The target is the DUF4333 domain-containing protein from Actinomycetes.

Target sequence: MSADSLEDQLADALEKDVGQRPDKVECSGDLEGEVGAEQRCSLTAGPDELGVDVTVTEVDGTDVDFDYVVDQMP

Starting nanobody, numbered sequentially along the chain: EVQLVESGGGLVQAGGSLRLFCAASGFKARFLAMAWLRQAPGKRREWVALIYNDGDTEYADSVKDRFTISRDNAKNTVSLQMNSLKPEDTAIYFCARYYFTEVDLWGQGTQVTVSS

This is the structural model for those sequences.
């Protein structure tokens, strides 16, 4: 999964789970299509800039599922 | 649309227990920090308990060891177990969510009255 695709999919996941879309998502690189592969991303939401850890949880053909953990807040 | 609804308030005798519930809709509470606050008549709203997005908890000194905040991810609820209640715990209790570093959503509140 390309970094651009991961950024879009992470923004979509955050909007779905939190009820509003972050202003920006930036990822450090691509996400490998292998269970347990990790990537570090950041999000911008108003005045906040926060880290996000992404982990692949399932791979089904071309579909890569992931979970994410936003750094502890407030 | 995102929403919080508190319930479980009522009248209870001093020394008693009560459990408050906060139902979240339009978002998943497990991803964000959630808090309980309270406001007694004529006083400022005060922080009571916080559950972080990673599950860690913090409490105000005045309720420590008596109150417990918890989250049920399957029901998408946050609750506040209140034990050893005192008349000074009488207040409207509010559930709040953090949009990361700031509270951006409050419920309508639920009244807790502790009689002596």
């Amino acid at each position: 999964m390309s970094a651009d695709s991961l950024e879009d999919q992470l923004a979509d996941a955050l909007e779905k789970d939190v009820g509003q879309r972050p202003d920006k998502v930036e990822c450090s690189g691509d996400l490998e299509g292998e269970v347990g592969a990790e990537q570090r991303c950041s999000l911008t939401a108003g005045p906040d800039e926060l880290g996000v850890d992404v982990t692949v949880t399932e791979v089904d053909g071309t579909d890569v599922d992931f979970d994410y953990v936003v750094d502890q807040m407030p | 649309e995102v929403q919080l609804v508190e319930s479980g308030g009522g009248l209870v005798q001093a020394g008693g227990s009560l459990r408050l519930f906060c139902a979240a809709s339009g978002f998943k509470a497990r991803f964000l920090a959630m808090a309980w606050l309270r406001q007694a008549p004529g006083k400022r709203r005060e922080w009571v308990a916080l559950i972080y997005n990673d599950g860690d908890t913090e409490y105000a000194d005045s309720v420590k060891d008596r109150f417990t905040i918890s989250r049920d991810n399957a029901k998408n609820t946050v609750s506040l177990q209140m034990n050893s209640l005192k008349p000074e715990d009488t207040a409207i209790y509010f559930c709040a969510r953090y949009y990361f570093t700031e509270v951006d959503l409050w419920g309508q509140g639920t009244q807790v009255t502790v009689s002596s």

All structures and binding effects described here come from model predictions, not from experiments, and whether any of these designs really binds is unknown.

## R30K

R30K in the binder, when compared with the starting design, was predicted to produce looser binding, by a plain margin. Arg30 sits in CDR1, where it formed a salt bridge with the target's Asp67, on a strand. Lysine keeps the positive charge, but the model gave no reliable placement for Lys30, so the fate of that salt bridge is unclear. A likely reason is that lysine's single amine is a less versatile partner for a carboxylate than arginine's broader charged group. The starting design stayed the best design so far, with Arg30 in place.

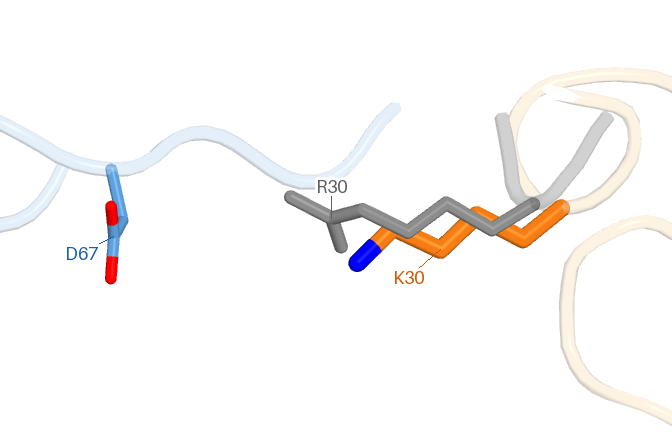
Close-up of R30K beside the target's Asp67, with the old side chain in gray, the new one in orange and the target's residues in blue. In every panel, a dashed line is a polar contact in that particular model; only those that persist from model to model count as bonds in the text.

## N53Y

For the N53Y mutant, the predicted strength of binding shrank sharply. Asn53, in CDR2, had used its side chain to hydrogen-bond to the target's backbone at Val70, Asp71 and Met73, where a strand runs out into the C-terminal loop. The model could not place Tyr53 with confidence, so no replacement contacts can be described. Tyrosine is much larger than asparagine and lacks its amide, which probably made those backbone contacts hard to keep. Asn53 was retained.

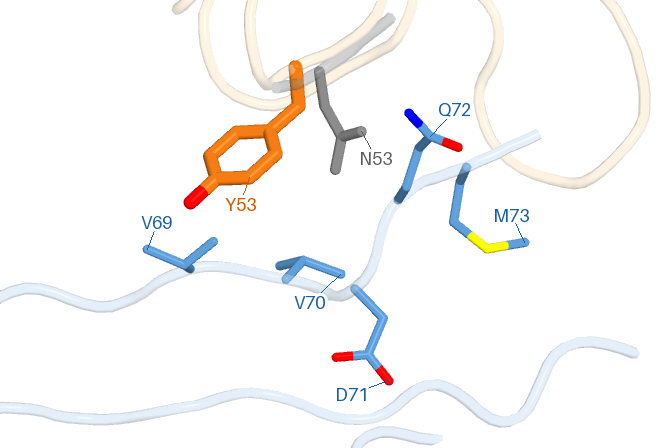
Close-up of N53Y laid onto the earlier design's pose, near the target's Val69, Val70, Asp71, Gln72 and Met73.

## D54R

Given D54R, the model expected binding that was plainly improved. Asp54, in CDR2, had hydrogen-bonded to the target's Gln72 and rested against it. Arg54 instead formed salt bridges with the target's Asp53 and Asp71 and lay against Val69. Elsewhere, the backbones of the binder's Ala33 and Phe100 each gained a hydrogen bond to Gln72. In exchange, Leu50 lost its contact with Pro74, Asn53 its bond to the backbone of Asp71, and Asp56 its bond to Gln72. The simplest inference is charge: a positive side chain suits a patch with two aspartates better than another acid does. This mutant became the best design so far.

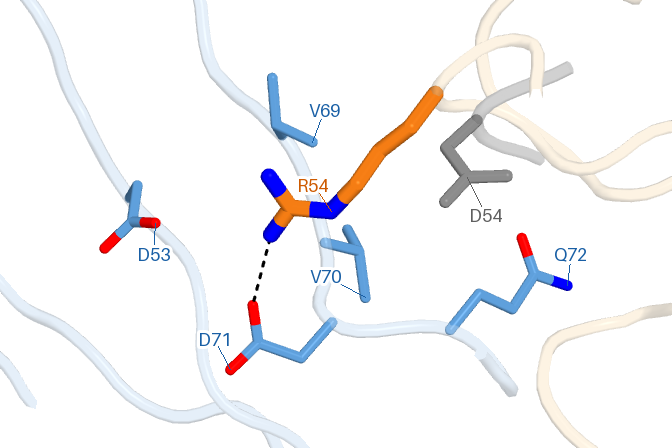
Close-up of D54R among the target's Asp53, Val69, Val70, Asp71 and Gln72.

## F100H

The binder bearing F100H was predicted to engage the target far less tightly than the best design so far. Phe100, in CDR3, had packed against the target's Leu43, Ala45, Leu50 and Val70, a largely greasy surface formed by strands, while its backbone hydrogen-bonded to Gln72. His100 had no dependable modelled position. Histidine is aromatic but smaller and more polar, so it probably fills a nonpolar site less well. Phe100 stayed.

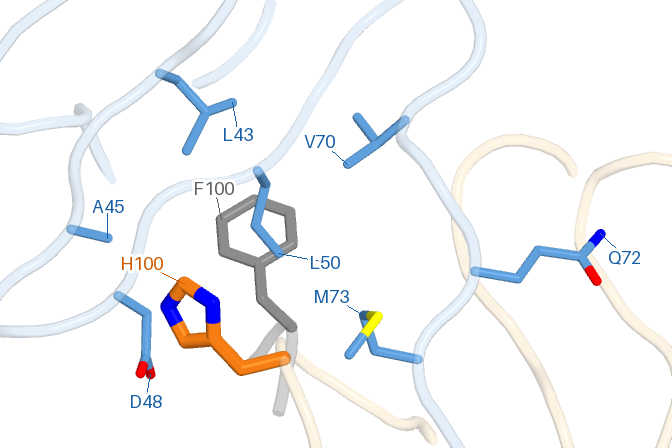
Close-up of F100H near the target's Leu43, Ala45, Asp48, Leu50, Val70, Gln72 and Met73.

## R97H

R97H in the binder, when compared with the best design so far, was predicted to produce much looser binding. The side chain of Arg97, in CDR3, had hydrogen-bonded to the backbone of the target's Val18, at the helix. The model offered no trustworthy contacts for His97. Histidine is shorter and has fewer hydrogen-bonding groups than arginine, which may explain the loss. Arg97 was kept.

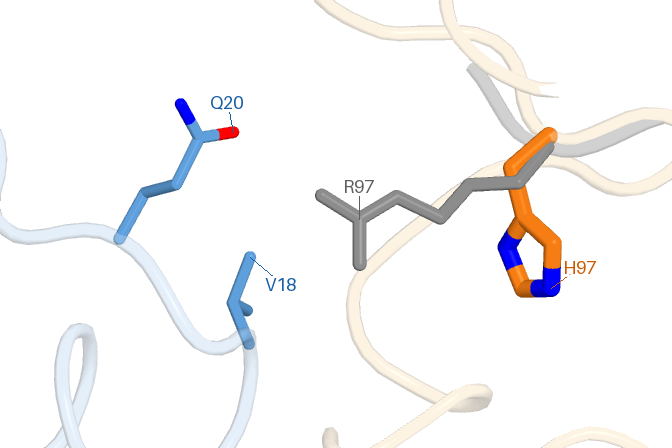
Close-up of R97H laid onto the earlier design's pose, near the target's Val18 and Gln20.

## F27T, N53L, Y99S and T101L

For the F27T, N53L, Y99S, T101L mutant, the predicted strength of binding fell by a large amount. Phe27, in CDR1, had packed on the target's Val18. In CDR2, Asn53 had hydrogen-bonded to the backbone of Val70. In CDR3, Tyr99 had covered Val18, Gln20 and Ala45, and Thr101 had both touched and hydrogen-bonded to Asp48. None of the four new side chains was placed confidently. Together the edits removed two aromatic rings and two polar partners, a plausible reason for the drop, but nothing here shows how much each one cost. All four were dropped.

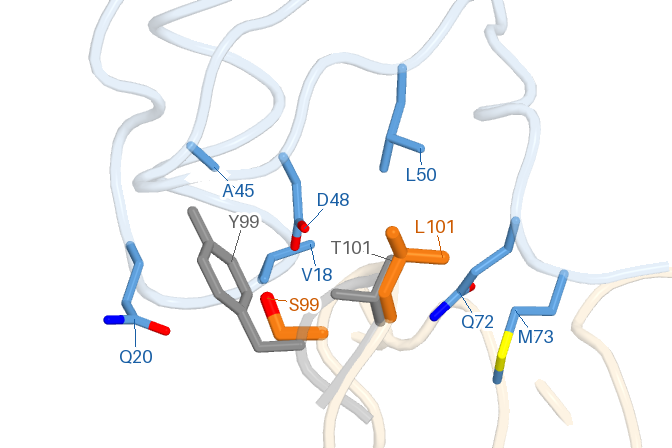
Close-up of Y99S and T101L laid onto the earlier design's pose, near the target's Val18, Gln20, Ala45, Asp48, Leu50, Gln72 and Met73.

## Y99W

Given Y99W, the model expected binding that was plainly diminished. Tyr99 had packed on the target's Val18, Gln20 and Ala45. Trp99 held on to Gln20, picked up Pro22 and lost both Val18 and Ala45. Nearby, Phe31 gained contact with Val18, and Phe100 gained Thr44 and Asp48 but gave up Val70. Tryptophan's larger ring system apparently did not fit the same space, and aromatic character alone was not enough. Tyr99 remained in the best design so far.

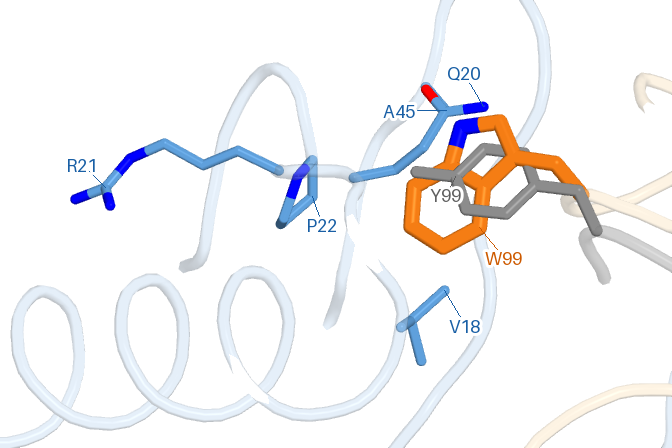
Close-up of Y99W near the target's Val18, Gln20, Arg21, Pro22 and Ala45.

## F31W, Y98G, Y99F and F100K

The binder bearing F31W, Y98G, Y99F and F100K was predicted to engage the target far less tightly than the best design so far. Phe31, in CDR1, had packed on the target's Asp17 and Tyr68. Tyr98 had made only slight contact with Gln72, while Tyr99 and Phe100 had supplied the broad CDR3 contacts already described. The model could not settle any of the four replacements. A charged lysine facing Leu43, Ala45, Leu50 and Val70 looks unfavorable on polarity grounds, though the blame cannot be divided among the edits. None was carried forward.

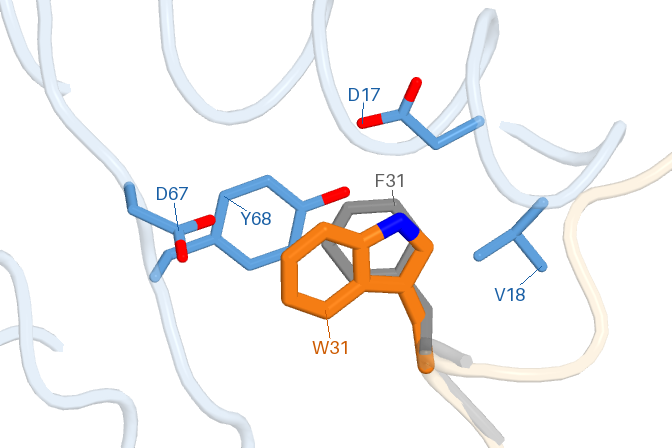
Close-up of F31W laid onto the earlier design's pose, near the target's Asp17, Val18, Asp67 and Tyr68.

## F31D

F31D in the binder, when compared with the best design so far, was predicted to produce far looser binding. This edit tested position 31 by itself. Phe31 had rested against the target's Asp17 and Tyr68; Asp31 had no reliable modelled contacts. The change discards an aromatic ring and sets a negative charge near the target's own Asp17, so lost packing and repulsion are both likely contributors. Phe31 was retained.

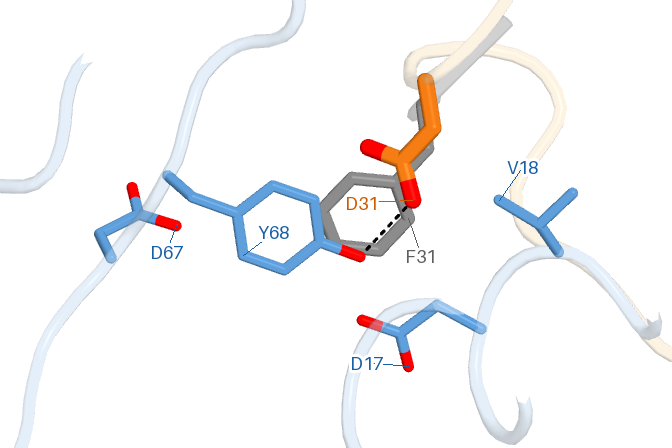
Close-up of F31D near the target's Asp17, Val18, Asp67 and Tyr68.

## R54Q and Y99F

For the R54Q, Y99F mutant, the predicted strength of binding shrank by a plain margin. Gln54 still touched the target's Val69 but lost Arg54's salt bridges with Asp53 and Asp71. Phe99 kept all of Tyr99's contacts, with Val18, Gln20 and Ala45. The missing charge pairs are the clearest change and may account for the result, but a cost from Y99F cannot be excluded. Arg54 and Tyr99 both stayed.

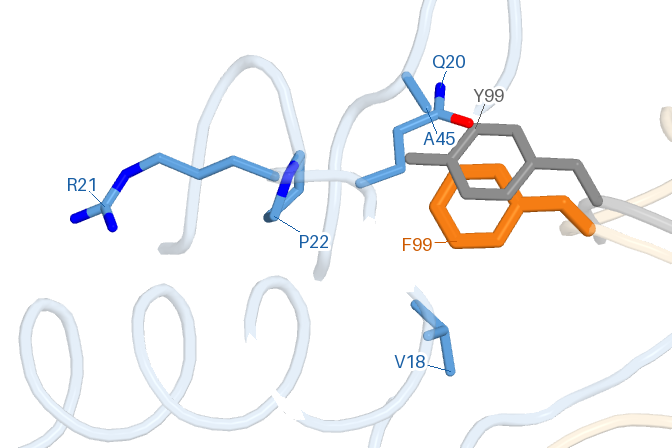
Close-up of Y99F near the target's Val18, Gln20, Arg21, Pro22 and Ala45.

## E58Y and F100Y

Given E58Y and F100Y, the model expected binding that was plainly improved. Glu58, in CDR2, had only grazed the target's Pro74, and Tyr58 made no lasting contact at all. Tyr100 reproduced Phe100's packing on Leu43, Ala45, Leu50 and Val70, as well as the backbone hydrogen bond to Gln72. The contacts therefore do not explain the gain, and the pair cannot be separated. What can be said is that tyrosine, still a large aromatic, was compatible with the nonpolar site at position 100. Both edits entered the new best design so far.

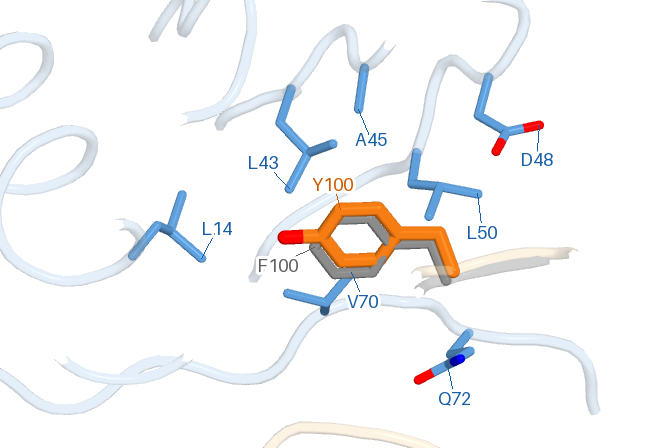
Close-up of F100Y near the target's Leu14, Leu43, Ala45, Asp48, Leu50, Val70 and Gln72.

## A33N and E102R

The binder bearing A33N and E102R was predicted to engage the target far less tightly than the best design so far. Ala33, in CDR1, had touched the target's Gln72 and hydrogen-bonded to it through its backbone. Asn33 shifted to Met73. Arg102, in CDR3, reached Pro47, which Glu102 had not, and Tyr100 added contacts with Asp48 and Met73. Against those gains, the backbone hydrogen bonds to Gln72 from positions 33, 98 and 100 all disappeared. That loss is a reasonable explanation, though this mutant alone does not say which edit caused it. Neither was kept.

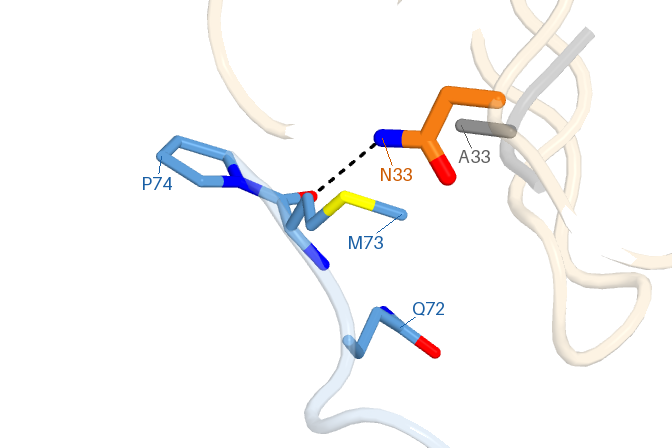
Close-up of A33N near the target's Gln72, Met73 and Pro74.

## A33N

A33N in the binder, when compared with the best design so far, was predicted to produce much looser binding. With Glu102 left intact, Asn33 only brushed the target's Met73. The same three backbone hydrogen bonds to Gln72 were lost, although Arg54 gained contact with that residue. In this background, then, A33N was enough for a large predicted loss. The bulkier, polar side chain probably disturbed how the loops met Gln72. Ala33 stayed.

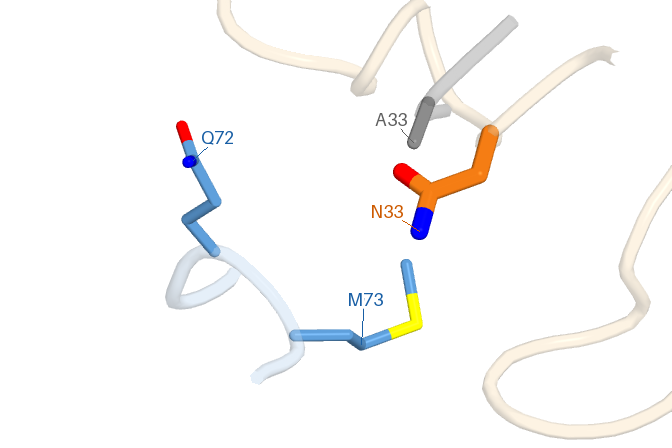
Close-up of A33N near the target's Gln72 and Met73.

## D56R

For the D56R mutant, the predicted strength of binding shrank by a plain margin. Asp56, in CDR2, no longer had a steady target contact in the best design so far, and Arg56 made only a faint one with Met73. The contacts do not explain the decline. Asp56 was retained.

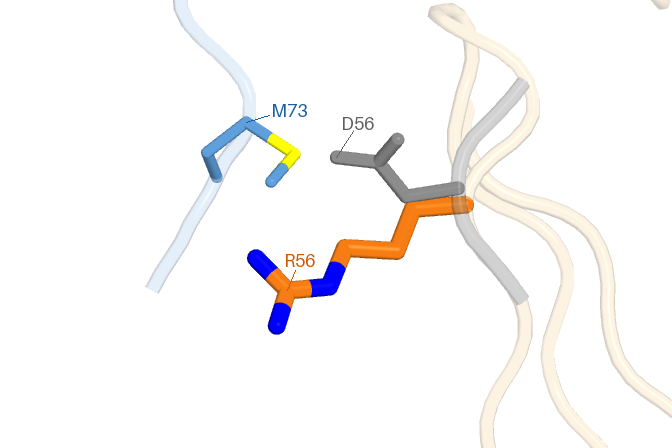
Close-up of D56R near the target's Met73.

## A33N, Y52D, D56R and V103I

Given A33N, Y52D, D56R and V103I, the model expected binding that was plainly improved. Asn33 now packed on the target's Gln72, though position 33 lost its backbone hydrogen bond there. Asp52, in CDR2, gave up Tyr52's contacts with Gln72 and Pro74. Arg56 touched nothing steadily, nor did Ile103, in CDR3, like the valine before it. Around them, Phe31's backbone gained a hydrogen bond to Gln72, Leu50 and Tyr58 packed on Pro74, and Tyr98's backbone bond to Gln72 was lost.

A33N and D56R had each weakened predicted binding singly, so their effects seem to depend on context. The rearranged contacts may have helped, but they do not show which edit mattered. All four were carried into the new best design so far.

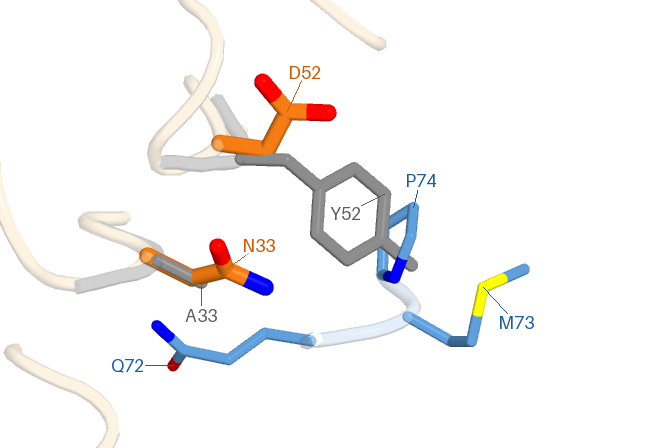
Close-up of A33N and Y52D near the target's Gln72, Met73 and Pro74.

## L50K and Y98D

The binder bearing L50K and Y98D was predicted to engage the target less tightly than the best design so far, by a plain margin. Lys50, in CDR2, barely met the target's Pro74, where Leu50 had packed. Asp98, in CDR3, hydrogen-bonded to Gln72 through both backbone and side chain. Asn33 also gained bonds, from its backbone to Gln72 and from its side chain to the backbone of Met73. Phe31's backbone bond to Gln72 and Tyr100's packing on that residue were lost. Swapping a greasy side chain for a charged one beside proline may have cost more than the new polar contacts returned, but the two edits were not separated. Neither was adopted.

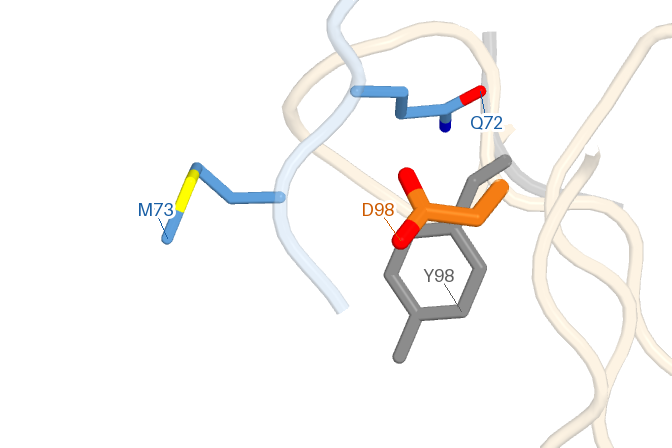
Close-up of Y98D near the target's Gln72 and Met73.

## The overall best

The best design overall was the mutant that added A33N, Y52D, D56R and V103I to the earlier D54R, E58Y and F100Y. Its binding was predicted to be far stronger than the starting design's, with moderate confidence in the modelled interface.

Final nanobody sequence: EVQLVESGGGLVQAGGSLRLFCAASGFKARFLNMAWLRQAPGKRREWVALIDNRGRTYYADSVKDRFTISRDNAKNTVSLQMNSLKPEDTAIYFCARYYYTEIDLWGQGTQVTVSS

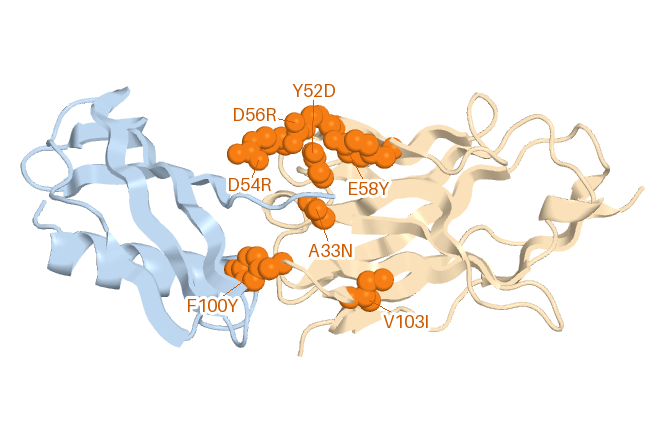
The whole final complex, with the target in pale blue, the binder in pale orange and the side chains that differ from the start shown as orange spheres.

## What this target wants from a binder

The predictions favor a large aromatic at position 100, against the target's Leu43, Ala45, Leu50 and Val70. Phenylalanine and tyrosine were both accommodated; histidine was strongly disfavored, and lysine appeared only in a losing combination. At 99, tyrosine is the safest choice beside Val18, Gln20 and Ala45. Tryptophan fared worse, while phenylalanine kept the contacts but was never tested alone. Position 31 favors phenylalanine and should not carry an acid near Asp17.

Charge matters around the target's aspartates. Arginine is favored at 30, facing Asp67, and at 54, near Asp53 and Asp71, where it clearly outdid aspartate. Arginine at 97 and asparagine at 53 are worth keeping for their hydrogen bonds to the target's backbone. Leucine at 50 suits Pro74, though the evidence against lysine there comes from a paired change.

Treat the surroundings of Gln72 with care. Asparagine at 33 was costly by itself yet present in the best design, as was arginine at 56, so those positions are best changed together with their neighbors. New hydrogen bonds there did not guarantee stronger predicted binding.